Scientist: The target is the ABM domain of a heme-degrading monooxygenase from Listeria monocytogenes: VVVFEYIHLRDEEIPIFLQMYQRASLHFSETPGLQSTKLTKAMNMNKFLIISFWDSEVFFHDWKKSPLSKEITNIMRKNNTQSGFSHE

The starting binder is an antibody Fv: VH: QVQLQQWGAGLLKPSETLSLTCAVYGGSLRSDIWSWIRQPPGKGLEWIGEIFLGRFPNYNPSLKSRVTMSVDTSKNQFSLKVSSVTAADTAVYFCARFDLRTKALDVWGKGTTVTVSS VL: QSVLTQPPSASGTPGQRVSISCSGSSSNIGSQPVWWYQQLPGTAPKLLIFVNNKRPSGVPDRFSGSKSGTSASLAISGLRSEDEADYYCAAFDKSLKMTVFGTGTKVTVL

Where do they meet?

Colleague: On a helical surface of the target. All structures and binding effects here are computed, not measured. Numbering is sequential along each chain; HC and LC mark the binder's heavy and light chains, and unprefixed residues are the target's. Target R23 forms a salt bridge with HC E50, among hydrophobic I16, M20, L26 and L68 and polar Q19, Q22, H27 and E71.

Scientist: The first trial is HC K103→I + LC K97→Y. The former lysine, in CDR-H3, rests on P15 and Q19, and the latter, in CDR-L3, on L26. What happens?

Colleague: Predicted affinity holds level, so the starting design stays. The isoleucine adds I16 to the old contacts, and the tyrosine still meets L26. Packing lost elsewhere, on Q19 and Q22, may offset any gain.

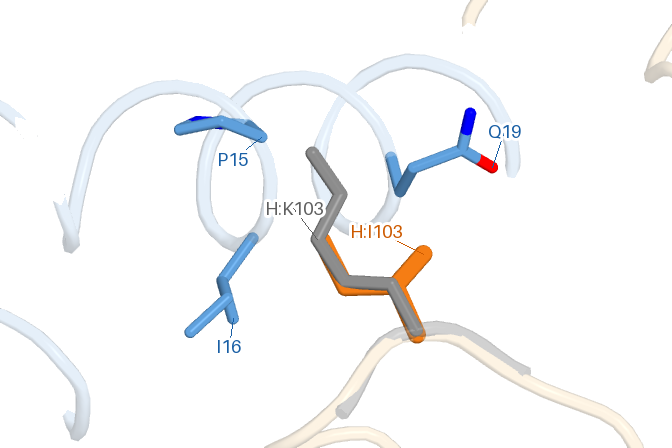
HC K103→I beside P15, I16 and Q19, with the old side chain gray, the new one orange and target residues blue. Here and below, any dashes link polar atoms that lie close in one sampled model; the text counts only contacts that most of the models share.

Scientist: HC I33, in CDR-H1, lies against R23. What about HC I33→Y?

Colleague: Predicted affinity is about the same. The tyrosine keeps R23, reaches M20 and hydrogen-bonds to E71. But the pose shifts and HC F52 leaves R23 and A24, so this looks like a trade of contacts.

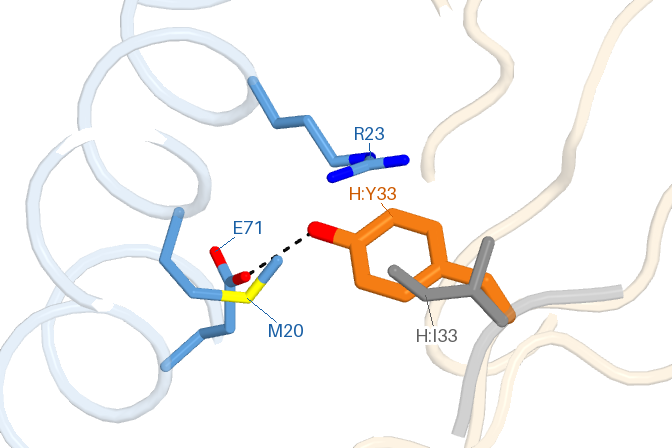
HC I33→Y with target M20, R23 and E71.

Scientist: And HC I33→L, at that same contact with R23?

Colleague: Again, predicted affinity hardly moves. Leucine also lies against R23, suggesting that either aliphatic shape can cover the arginine's hydrocarbon stem.

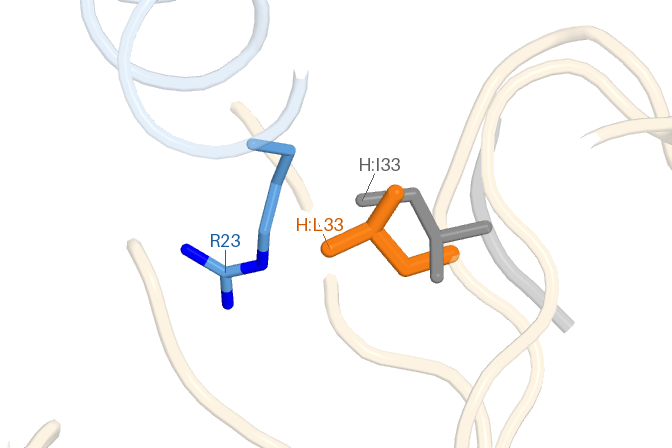
HC I33→L with target R23.

Scientist: In CDR-H3, HC L100 grazes I16 and Q19, while HC R101 leans on I16. How does HC L100→F + HC R101→S fare?

Colleague: It leaves predicted affinity essentially unchanged. The phenylalanine covers I16, Q19 and M20, while the serine makes no lasting contact. The two effects may cancel.

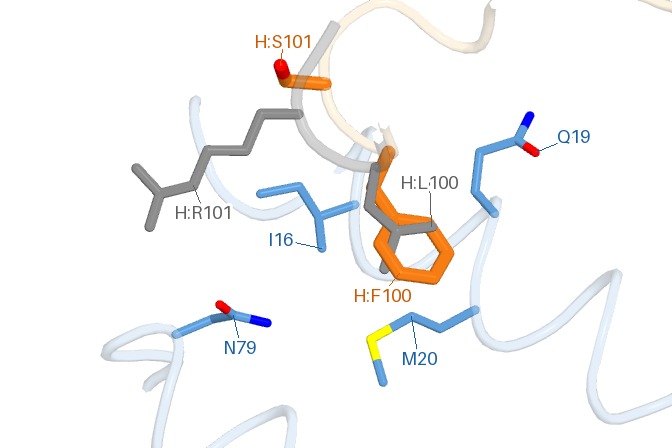
HC L100→F + HC R101→S with target I16, Q19, M20 and N79.

Scientist: HC L105 has no stable contact with the target. What does HC L105→M do?

Colleague: Predicted affinity stays similar. The modelled pose is too uncertain for a structural explanation.

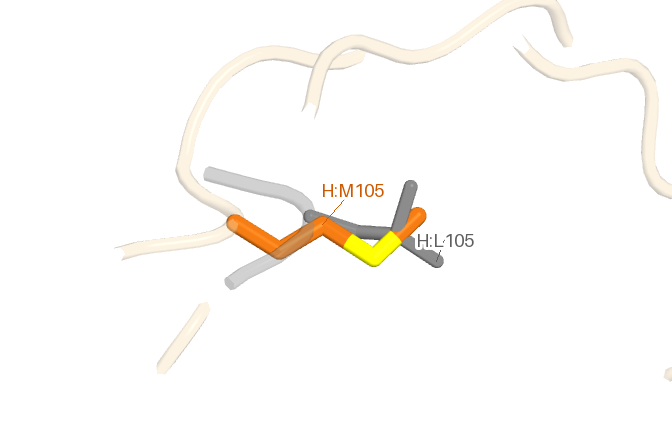
HC L105→M, with no target residue near enough to draw.

Scientist: Next is HC F52→Y + LC K97→W. The phenylalanine, in CDR-H2, sits among M20, R23, A24 and L68, and the lysine touches L26.

Colleague: Predicted affinity falls, and the start remains the best design so far. No reliable pose emerges. A hydroxyl might suit that largely hydrophobic spot poorly, or tryptophan might be too bulky, but neither replacement can be singled out.

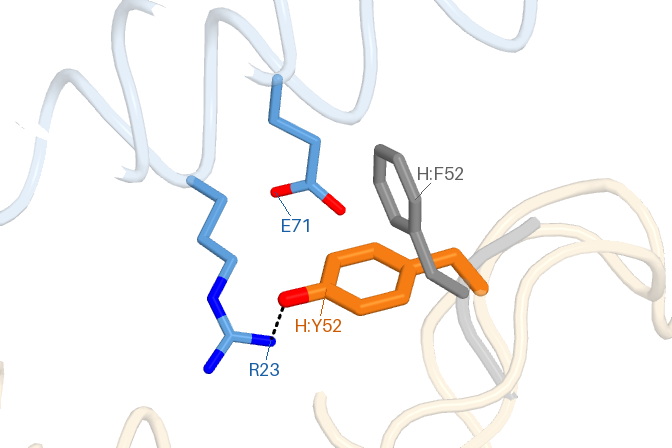
HC F52→Y with target R23 and E71.

Scientist: What about HC K103→Q + LC K97→I, replacing the lysine on P15 and Q19 and the one on L26?

Colleague: Predicted affinity rises, and both replacements are carried forward. The glutamine touches I16, the isoleucine spans Q22 and L26, and LC Q32 gains a hydrogen bond to Q19. A compact hydrophobic group plausibly suits L26, though this trial cannot divide the credit.

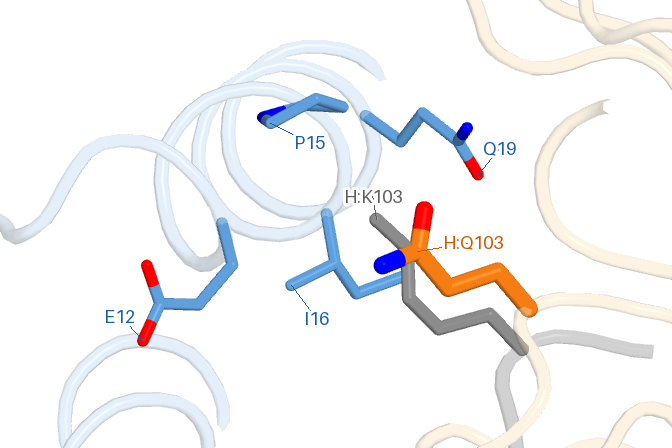
HC K103→Q with target E12, P15, I16 and Q19.

Scientist: HC T102, in CDR-H3, makes no consistent contact. What comes of HC T102→K?

Colleague: A rise in predicted affinity makes this the best design so far. The lysine has no consistent contact either, so any explanation is indirect. HC Q103 now hydrogen-bonds to Q19 and HC N58 to the backbone of R23, perhaps because the loops settle differently.

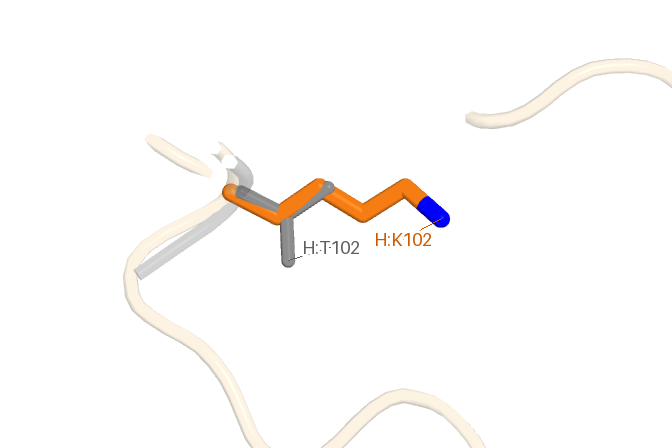
HC T102→K, with no target residue within drawing range.

Scientist: HC L53, in CDR-H2, currently presses against M20 and E71. What about HC L53→N?

Colleague: Predicted affinity rises sharply, and the replacement is kept. Asparagine stays against E71 and hydrogen-bonds to it, while HC F52 also gains contact with E71. An amide is probably a better neighbor for that carboxylate than leucine, which can screen it from water but offers no hydrogen bond in return.

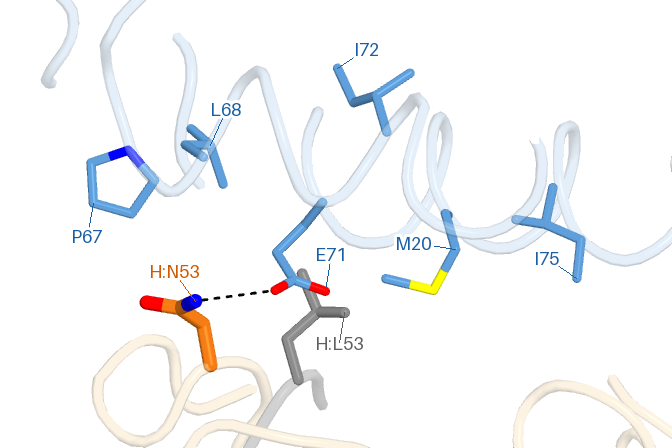
HC L53→N with target M20, P67, L68, E71, I72 and I75.

Scientist: LC I97 touches Q22 and L26. What if LC I97→K restores the original residue?

Colleague: Predicted affinity falls, so isoleucine stays. The lysine retains L26 but loses Q22. This isolates one half of the earlier pair: in the present design isoleucine contributes, probably by fitting against both residues.

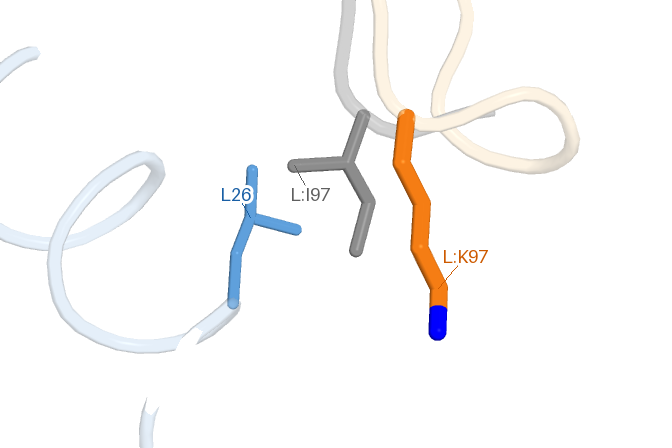
LC I97→K with target L26.

Scientist: HC F98, in CDR-H3, only brushes I16, Q19 and R23. How does HC F98→Y do?

Colleague: There is little change in predicted affinity, and it is not kept. The tyrosine hydrogen-bonds to Q19, which may only repay the cost of taking those polar groups out of water.

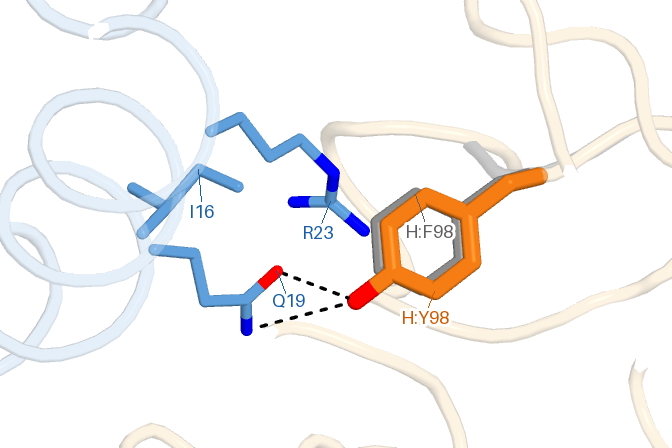
HC F98→Y with target I16, Q19 and R23.

Scientist: And HC I33→L + HC F98→Y? The isoleucine now meets both M20 and R23, and the phenylalanine has those same glancing contacts.

Colleague: Together they leave predicted affinity level, so neither is adopted. Leucine holds R23 without M20, and tyrosine again bonds to Q19. Each was also neutral alone, so both seem merely tolerated.

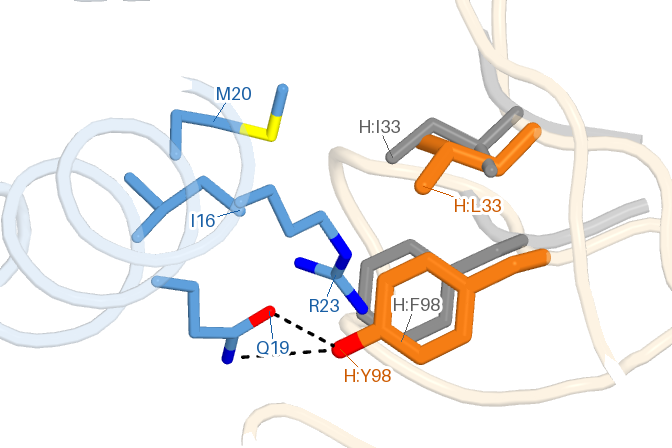
HC I33→L + HC F98→Y with target I16, Q19, M20 and R23.

Scientist: LC F92, in CDR-L3, lies across Q19, Q22 and R23. What follows from LC F92→Q?

Colleague: Predicted affinity falls slightly, and phenylalanine stays. Glutamine keeps only Q19. A broad ring probably covers the stems of these polar side chains better than a narrow, flexible amide does.

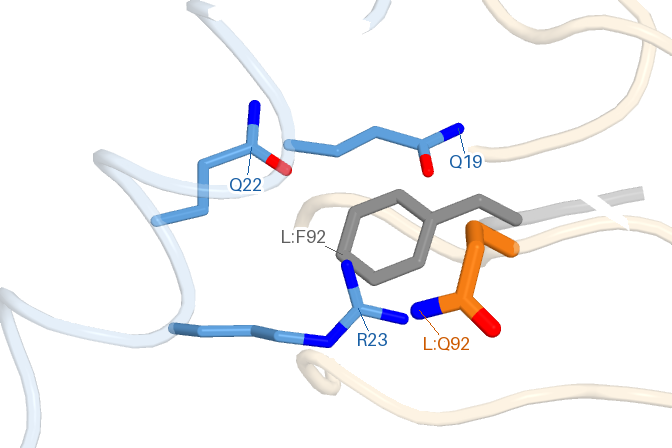
LC F92→Q with target Q19, Q22 and R23.

Scientist: Consider HC Q103→W + LC P33→H. The glutamine touches I16 and hydrogen-bonds to Q19; the proline, in CDR-L1, rests on P15.

Colleague: With that pair predicted affinity falls, so it is dropped. Tryptophan reaches I16 and M20 but gives up the bond to Q19. Histidine still meets P15, while neighboring LC Q32 loses its bond to the P15 backbone. The lost hydrogen bonds may explain the fall, though either replacement could be responsible.

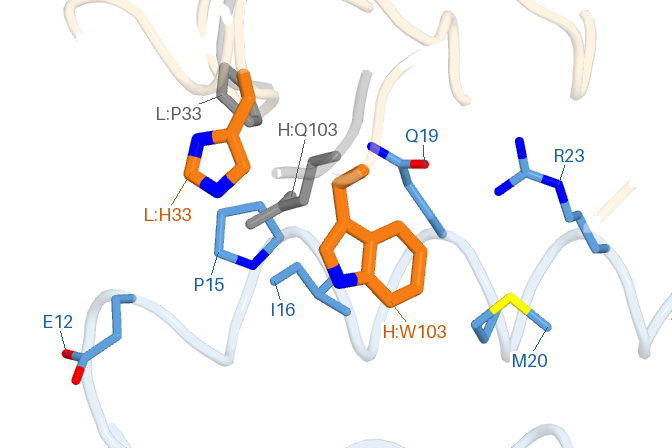
HC Q103→W + LC P33→H with target E12, P15, I16, Q19, M20 and R23.

Scientist: Back at the isoleucine on M20 and R23, what does HC I33→S do?

Colleague: Predicted affinity falls, and isoleucine is retained. Serine has no lasting hold on the target. Isoleucine, leucine and tyrosine all reach R23 and fare alike, so the position seems to need enough bulk to meet that arginine.

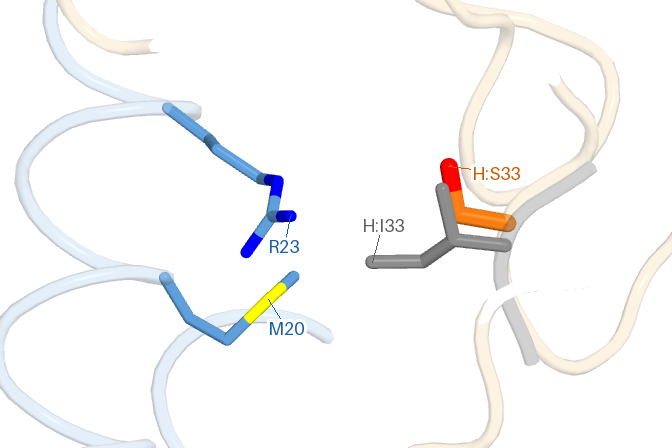
HC I33→S with target M20 and R23.

Scientist: HC R101 now hydrogen-bonds to N79 and the backbone of K78. What about HC R101→Y?

Colleague: Predicted affinity is much the same, and arginine stays. Tyrosine only skims I75 and N79, while HC D32 gains a salt bridge to K78. Either that compensates, or the arginine's bonds contribute little.

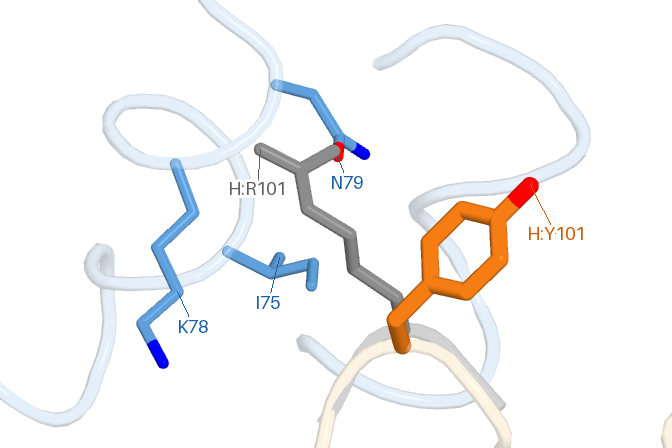
HC R101→Y with target I75, K78 and N79.

Scientist: HC N58, in CDR-H2, touches L26 and hydrogen-bonds to H27 and the backbone of R23. What happens with HC N58→D?

Colleague: Predicted affinity falls steeply, so asparagine remains. Aspartate keeps L26 and a bond to H27 but loses the one to R23. The likely reason is that a backbone carbonyl needs a hydrogen-bond donor, which asparagine supplies and charged aspartate cannot.

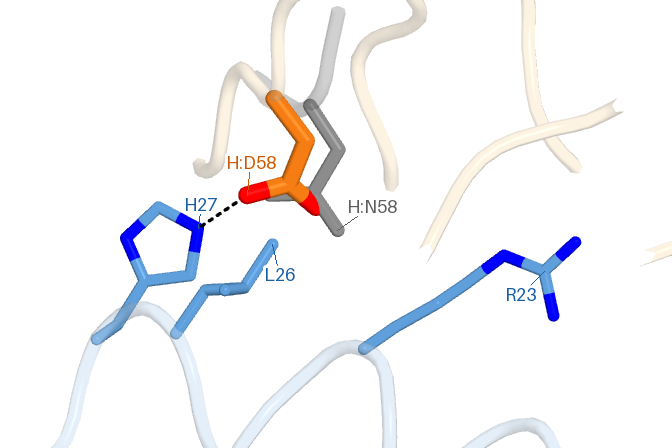
HC N58→D with target R23, L26 and H27.

Scientist: How about HC L100→Q + HC R101→E? The leucine sits on I16, and the arginine bonds to N79 and the K78 backbone.

Colleague: Predicted affinity holds steady, and the pair is not adopted. Glutamine still touches I16, and glutamate forms a salt bridge with K78. That even a charge reversal is tolerated suggests this stretch of CDR-H3 is permissive.

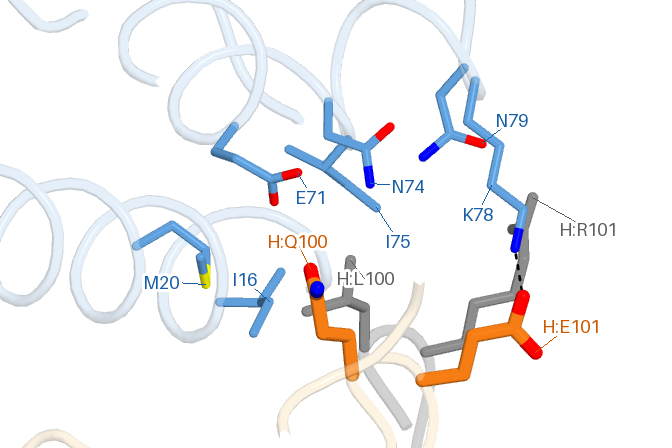
HC L100→Q + HC R101→E with target I16, M20, E71, N74, I75, K78 and N79.

Scientist: Which design is best overall?

Colleague: The one carrying HC L53→N + HC T102→K + HC K103→Q + LC K97→I. Its predicted affinity is far above that of the start, and its interface is modelled with moderate confidence. Its sequence is: VH: QVQLQQWGAGLLKPSETLSLTCAVYGGSLRSDIWSWIRQPPGKGLEWIGEIFNGRFPNYNPSLKSRVTMSVDTSKNQFSLKVSSVTAADTAVYFCARFDLRKQALDVWGKGTTVTVSS VL: QSVLTQPPSASGTPGQRVSISCSGSSSNIGSQPVWWYQQLPGTAPKLLIFVNNKRPSGVPDRFSGSKSGTSASLAISGLRSEDEADYYCAAFDKSLIMTVFGTGTKVTVL

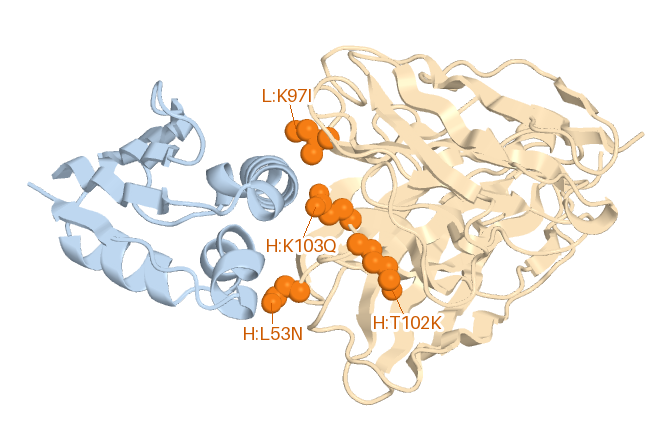
The whole final complex, with the target pale blue, the binder pale orange and side chains that differ from the start as orange spheres.

Scientist: So what does this target want from a binder?

Colleague: The predictions favor well-placed neutral amides above all: asparagine at HC 53 for E71, and at HC 58 for H27 and the R23 backbone. Glutamine at HC 103 bonds to Q19, though its contribution is never isolated, and lysine at HC 102 is favored for reasons the contacts leave unclear.

Around these they favor nonpolar cover: isoleucine at LC 97 against Q22 and L26, a sizeable side chain at HC 33 against R23 and, more mildly, a ring at LC 92. The model also keeps HC E50 paired with R23, and HC F52 against M20 and L68, though neither is varied alone.

They argue against aspartate at HC 58, leucine at HC 53, serine at HC 33 and lysine at LC 97. Extra contacts are no guarantee of progress: those made at HC 98, HC 100 and HC 101 leave predicted affinity about where it is.